# A minibinder against a Kribbella UTRA domain

The starting design was a 64-residue minibinder that lay across a UTRA domain-containing protein from Kribbella, pairing its own strands with the target's.

Target sequence: MPSRCLPISIRVAHRAALQIPTGTAIQARNRLRWVDDEPHQLSDSYFPPFVTDGNDLFWNPSDLGVQGGLLAATGHKQVRWHDTLTARMPSADESQRLMMAPGTPLLIHTRVGYDAEGRPVRYMVSRMAADRVEVSYDLNTDD

Starting binder: MKPIYSKAKVEEIIDDDGDIIYNTVTAIYYKDDDGDDYFVDPEDDNPNIRYIIRNGRSLSSLSR

Here is the predicted structure of the unmutated complex.
Amino acid sequence: MPSRCLPISIRVAHRAALQIPTGTAIQARNRLRWVDDEPHQLSDSYFPPFVTDGNDLFWNPSDLGVQGGLLAATGHKQVRWHDTLTARMPSADESQRLMMAPGTPLLIHTRVGYDAEGRPVRYMVSRMAADRVEVSYDLNTDD
Amino acid sequence: MKPIYSKAKVEEIIDDDGDIIYNTVTAIYYKDDDGDDYFVDPEDDNPNIRYIIRNGRSLSSLSR
């Protein structure tokens, strides 16, 4: 049995976040990030068709971060984000993929990015072992 | 800081709701000898977030 399926709540959440109907084909970009020989983050990103249609960049499987960011390179600049941070105990699959110690909570960071027209352009879900990864923000007070 | 490692492949997946998802499966990481090891989301055009690595790994293995 494949153990790589996302939990149902994560799969449903991307449709709500992107405001798209059931049956719409979308581009997902799934990442397992490693530091040395340890996995630290499962990061899944979902994009609506108006962002990905006709844009060959989304079909490139390589890490595009050094090339100026995926959305900026496509002209779909984010101007607002909505982030959530939650915690829960991992599924067996999550614990195995992240090599988590027993009893370790999963830290979950989500982000919805919006363009200047208020449209969601990206939904991101990142899952991390709470004892190994810290989410750090730098925020300005005059925005 | 530059990514040290990246692997990828492209898959087509039909989820339980009948949606078609085009996945890339990638493993990437960063190591920064100038400070705490961290990674950012390389696919975000404004990465105001850092994911700081804090675990049972010794600082000497991360800061050399």

The binder's second strand ran along target I26 to W34, and its third along target R132 to S136. Between them, an acidic binder loop faced target arginines. All structures and outcomes here are model predictions, untested by experiment. Below, edited residues are the binder's and their contact partners are the target's.

## The first two strands and the target's W59–L64 stretch

The first mutant combined A8L, I20Q and R57N. A8 had rested on target P61, I20 had touched A25 and paired with I26, and R57 had grazed E38. Honestly, the prediction looked like a step backward. No reliable pose emerged, so the cause stayed unclear.

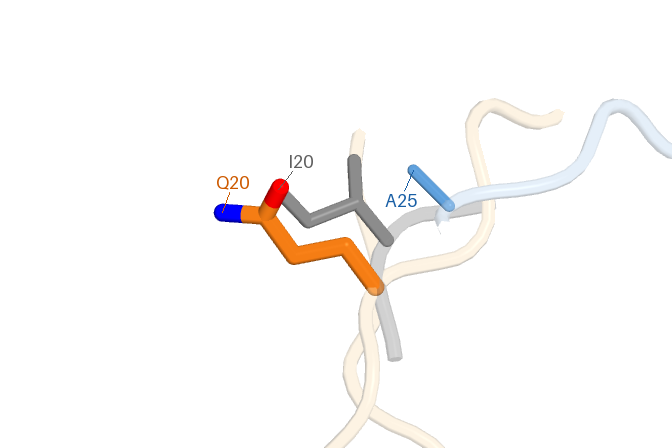
I20Q near target A25, with the old side chain gray, the new one orange and target residues blue. In every panel, a dashed line is a polar contact in that particular model; only those that persist from model to model count as bonds in the text.

A8S came with P42I, replacing the alanine on target P61 and a proline against R33 and D63. Compared with the incumbent, the pair produced tighter predicted binding and was kept. S8 hydrogen-bonded to the P61 backbone and I42 reached L64; either could have helped.

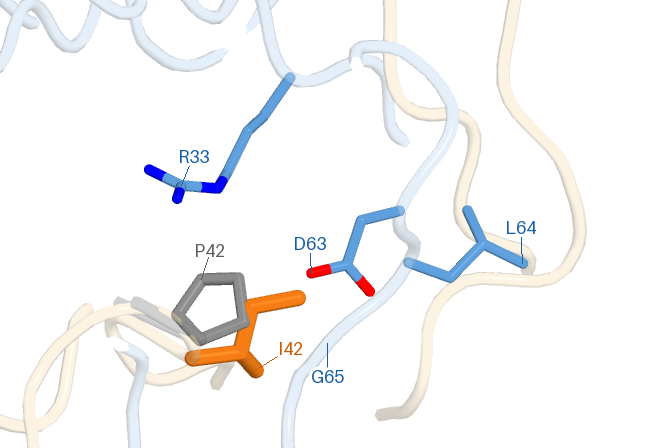
P42I with target R33, D63, L64 and G65.

Next were V10R and I28Y. V10 had touched target P61, while I28 had leaned on R31 and paired with L32 and W34. Predicted binding afterward was about the same, and the incumbent stayed. R10 reached W59 and Y28 hydrogen-bonded to D63, but added contacts brought no net gain.

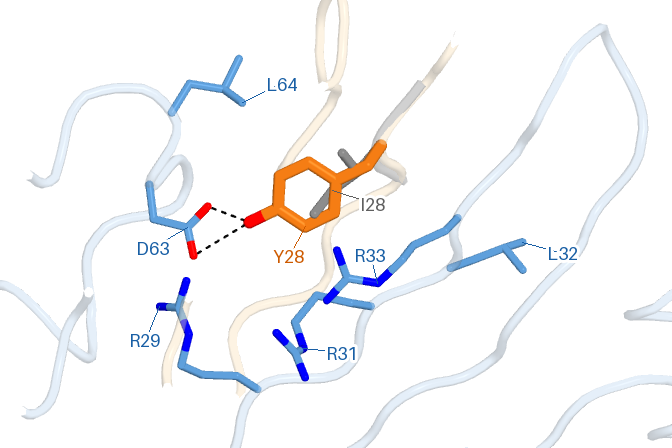
I28Y with target R31, R33, D63 and L64.

V10R was then tried alone, again replacing the valine on target P61. This looked like a predicted improvement and became the incumbent. The long arginine lay against W59 and P61 and hydrogen-bonded to the W59 backbone, probably benefiting from its reach. By inference, I28Y had cancelled that gain.

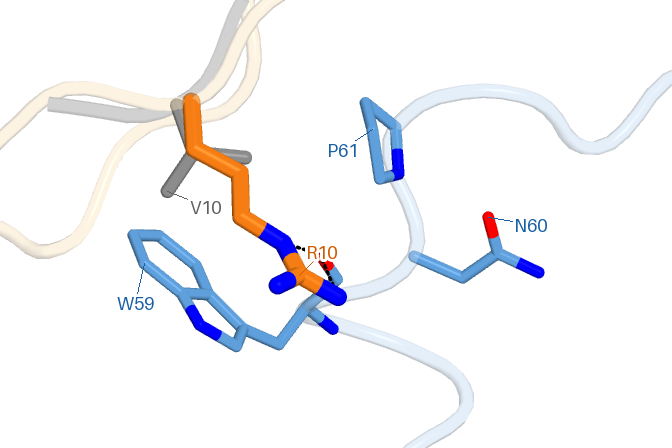
V10R with target W59, N60 and P61.

## The second strand and the acidic loop

T24N was paired with D45G. T24 had hydrogen-bonded to target R31 and touched W59 and P61; D45 had hydrogen-bonded to Q78. Against the incumbent, they produced looser predicted binding and were dropped. N24 turned to the F58 and N60 backbone, while G45 gave up Q78. Either change might have been costly.

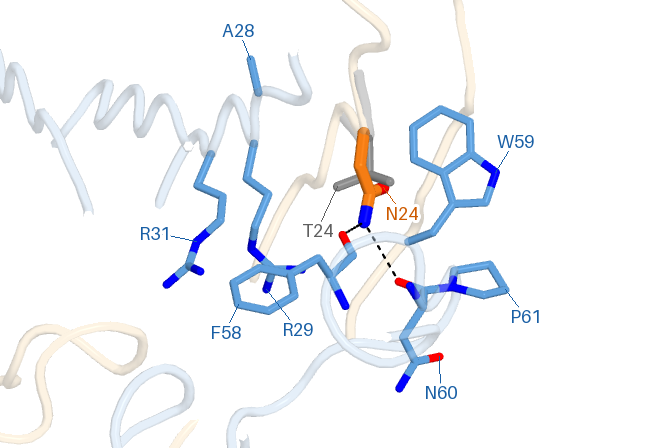
T24N with target R31, F58, W59, N60 and P61.

Y30F and V40M altered a tyrosine that hydrogen-bonded to target R33 and a valine that only brushed it. Predicted binding was much weaker. F30 kept the strand pairing but lacked the hydroxyl for R33, and M40 found no lasting partner. The hydroxyl was a plausible cause, though not isolated.

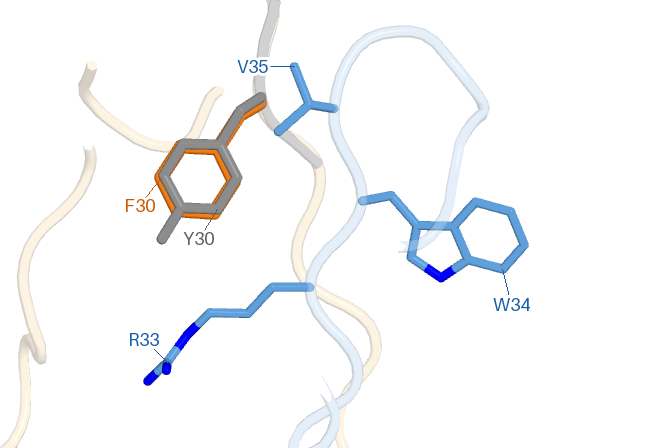
Y30F with target R33, W34 and V35.

I28E, D32E and E43K came together. I28 had rested on target R31, D32 had sat by D36, and E43 had formed salt bridges with R29 and R31. Honestly, the model made this look like a big step backward. E28 bridged to R31 and R33 but neared acidic D63, and E32 remained beside D36. K43 paired with D63 yet put positive charge beside R31, a likely penalty in this arginine cluster.

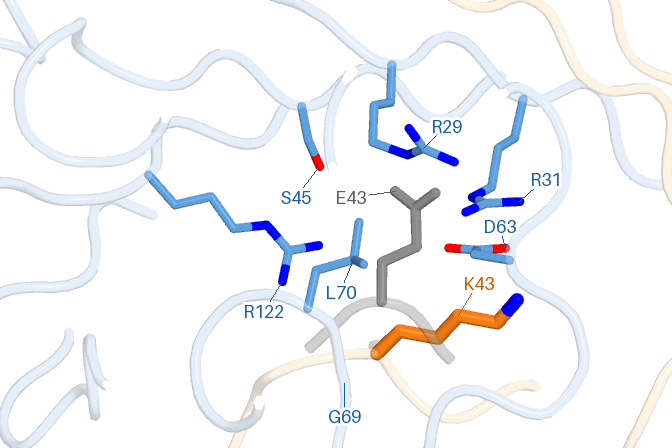
E43K with target R29, R31, D63 and R122.

T24L with D45G again removed the side chains bonded to target R31 and Q78. They produced predicted binding equivalent to the incumbent's and were not kept. L24 lay against W59 and P61. Since the earlier T24N mutant shared D45G, leucine apparently suited this nonpolar patch better than asparagine.

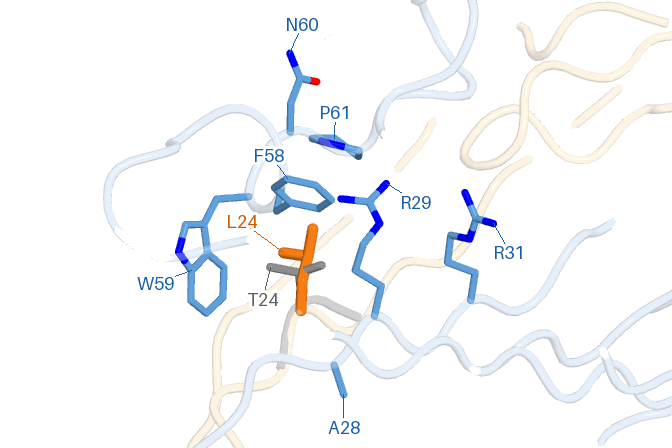
T24L with target R31, W59 and P61.

I28W and E43W replaced the isoleucine on target R31 and the glutamate bridging R29 and R31. Predicted binding was far weaker. The model could not place this binder reliably; excess bulk and the lost charge were possible reasons.

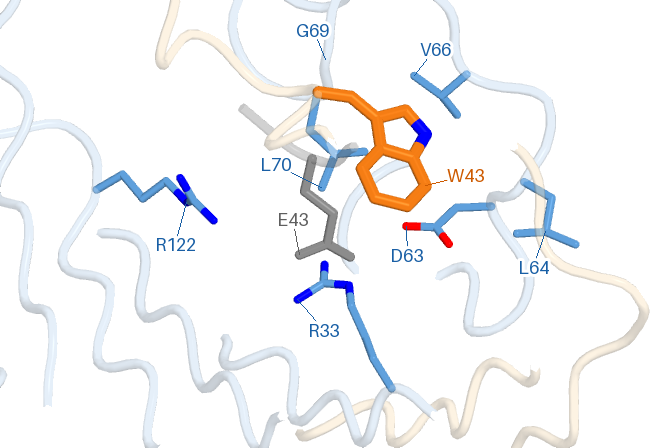
E43W, laid onto the earlier design's pose, with target R33, D63, L70 and R122.

## The third strand and the central interface

Y30S, N48D and Y51P changed residues that had hydrogen-bonded to target R33, R111 and H109, respectively. The mutant looked like a large predicted step backward. S30 kept only backbone pairing, D48 barely reached W81, and P51 retained V135 but lost H109, M128 and V133. Proline also lacks a backbone NH and may have distorted the strand.

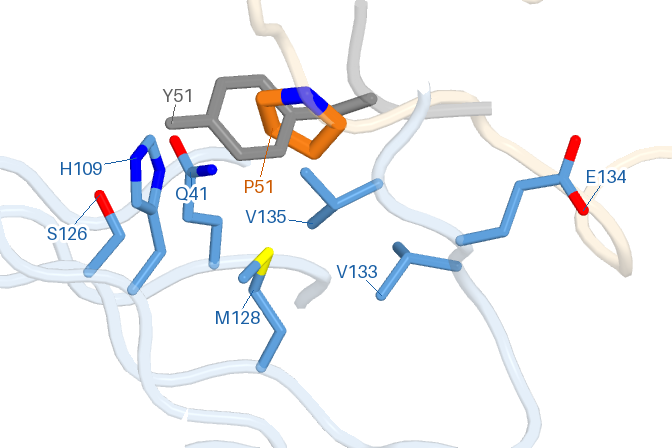
Y51P with target H109, M128, V133 and V135.

T24L was next combined with I42E. T24 still bonded to target R31, while I42 now only skimmed R33, V66 and G69. Relative to the incumbent, they produced tighter predicted binding and were carried forward. L24 rested on W59, and E42 formed salt bridges with R31 and R33 and a hydrogen bond with S62. Charge matching was an attractive explanation, but neither edit was tested alone.

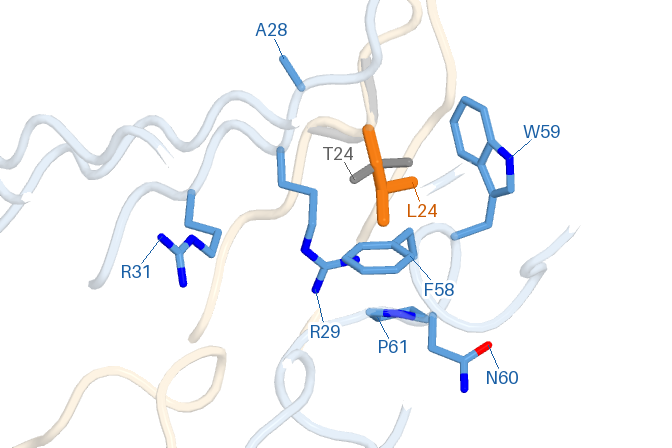
T24L with target A28, R29 and W59.

T26Q, R50D and Y51F followed. T26 had paired with target N30 and L32, R50 with S136, and Y51 had hydrogen-bonded to H109. Predicted binding was much weaker. Q26 added contact with R31, but D50 lost its pairing and F51 could touch H109 without hydrogen-bonding to it. A loosened third strand may have been responsible.

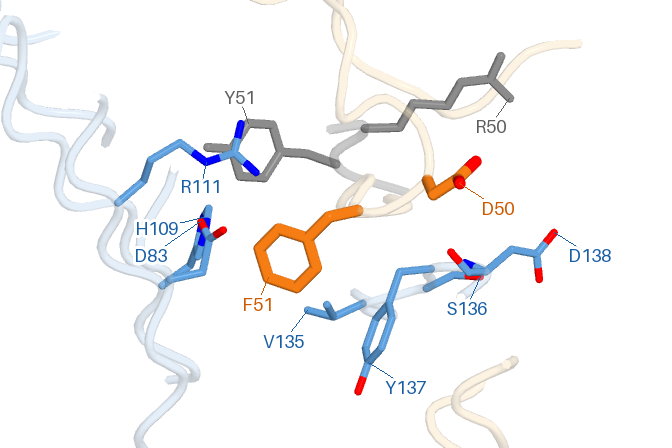
Y51F and R50D, with the old binder laid onto the new pose, near target H109, V135 and S136.

R54L replaced an arginine that had no stable target contact in the incumbent. Honestly, the prediction looked like a wash, so R54 stayed. L54 touched target D131 through E134 and paired with R132, which did not explain the flat result.

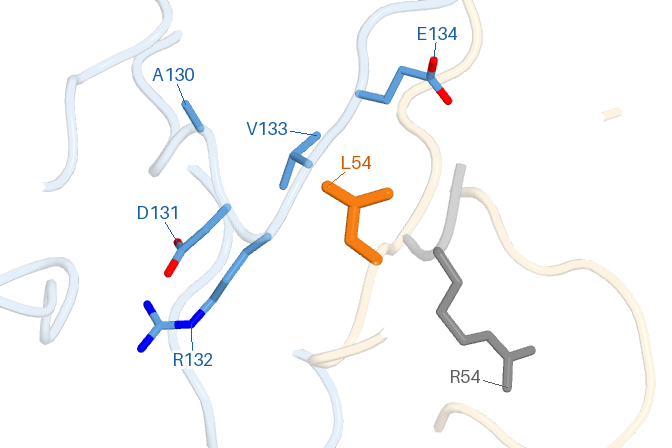
R54L with target D131, R132, V133 and E134.

N48T and L59R changed an asparagine paired with the target D138 backbone and a leucine with no lasting contact. They produced equivalent predicted binding, leaving the incumbent in place. T48 only grazed R111, S136 and Y137, and R59 stayed unengaged, suggesting that neither position contributed much.

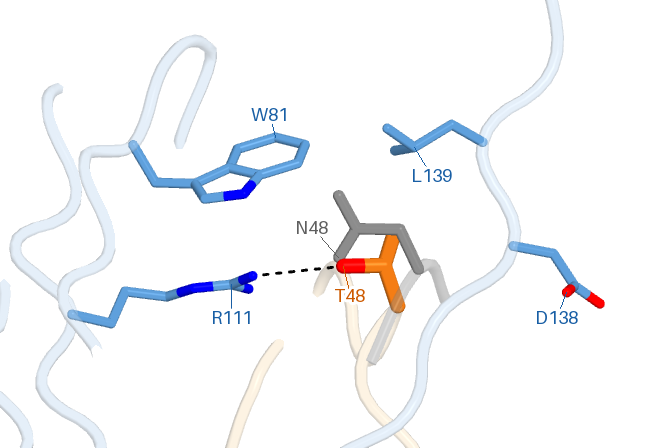
N48T with target W81, R111, D138 and L139.

## Along the second strand and into the loop

I28F, K31P and D41N came together. I28 had touched target R31 and R33, K31 had brushed D36, and D41 had bridged R31 and R122. Predicted binding was far weaker. F28 spread toward P61, S62 and D63, binder P31 hardly touched V35, and N41 kept just a hydrogen bond to R122. Lost charge, extra bulk or proline's rigidity could each have hurt.

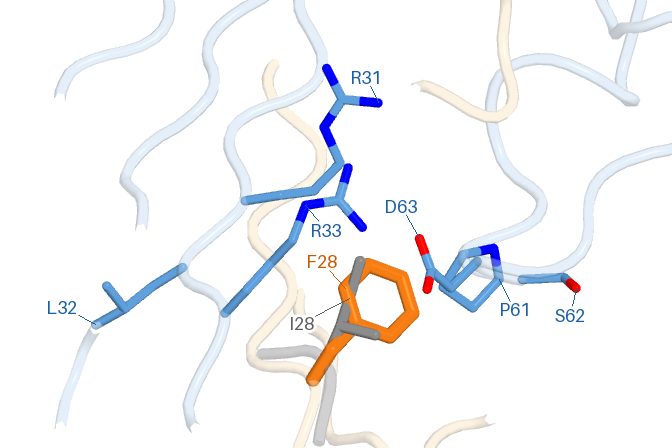
I28F with target R31, R33, P61, S62 and D63.

I21M and N23D edited an isoleucine on target I26 and A28 and an asparagine bonded to the N30 backbone. The mutant looked like a step backward in the prediction. M21 added Y46 and D23 kept the asparagine's contacts, so the local picture offered no clear explanation.

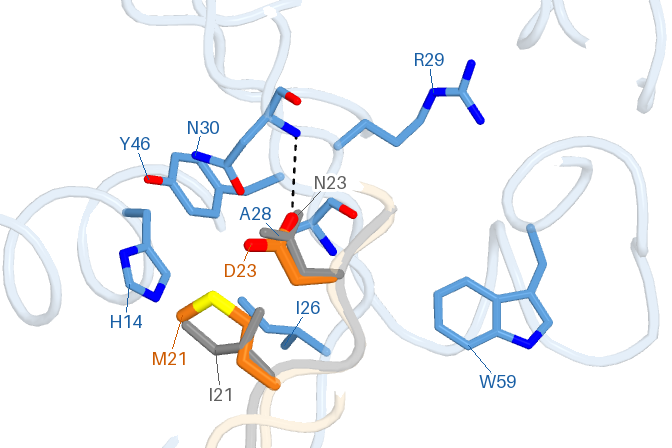
N23D and I21M with target I26, A28, N30 and Y46.

N23L, N46D and R50K changed the same asparagine by target N30, another against W81, and the arginine paired with S136. Compared with the incumbent, they produced tighter predicted binding and were kept. L23 lay along A28, R29 and N30, D46 added a salt bridge to R111, and K50 preserved the pairing. Better packing and charge matching may both have contributed.

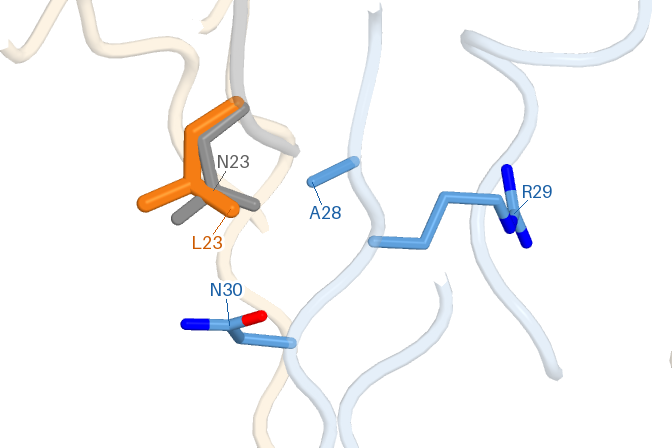
N23L with target A28, R29 and N30.

## The whole interface

That mutant was the best overall, predicted to bind far better than the start, with a confidently modelled interface. It carried A8S, V10R, N23L, T24L, P42E, N46D and R50K.

Final binder: MKPIYSKSKREEIIDDDGDIIYLLVTAIYYKDDDGDDYFVDEEDDDPNIKYIIRNGRSLSSLSR

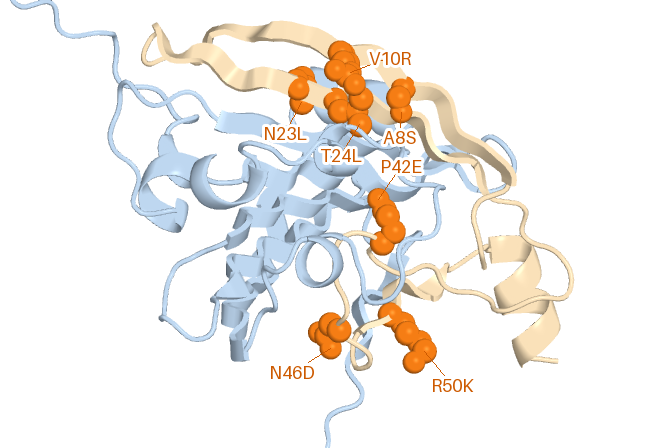
The final complex, target pale blue and binder pale orange, with side chains that differ from the start as orange spheres.

The predictions favored backbone pairing along both target strand edges, with acidic residues at binder positions 41 to 44 and 46 facing target R29, R31, R33, R111 and R122. They also favored arginine at binder position 10 and leucine at 24 against target W59, and leucine at 23. Only V10R was shown to help on its own.

The best models kept isoleucine at binder position 28 and tyrosines at 30 and 51, whose hydroxyls reached target R33 and H109. The things to avoid, all inferred from combined edits, were aromatics at 28, loss of either tyrosine, loss of negative charge at 41 or 43, and proline in or beside the paired strands.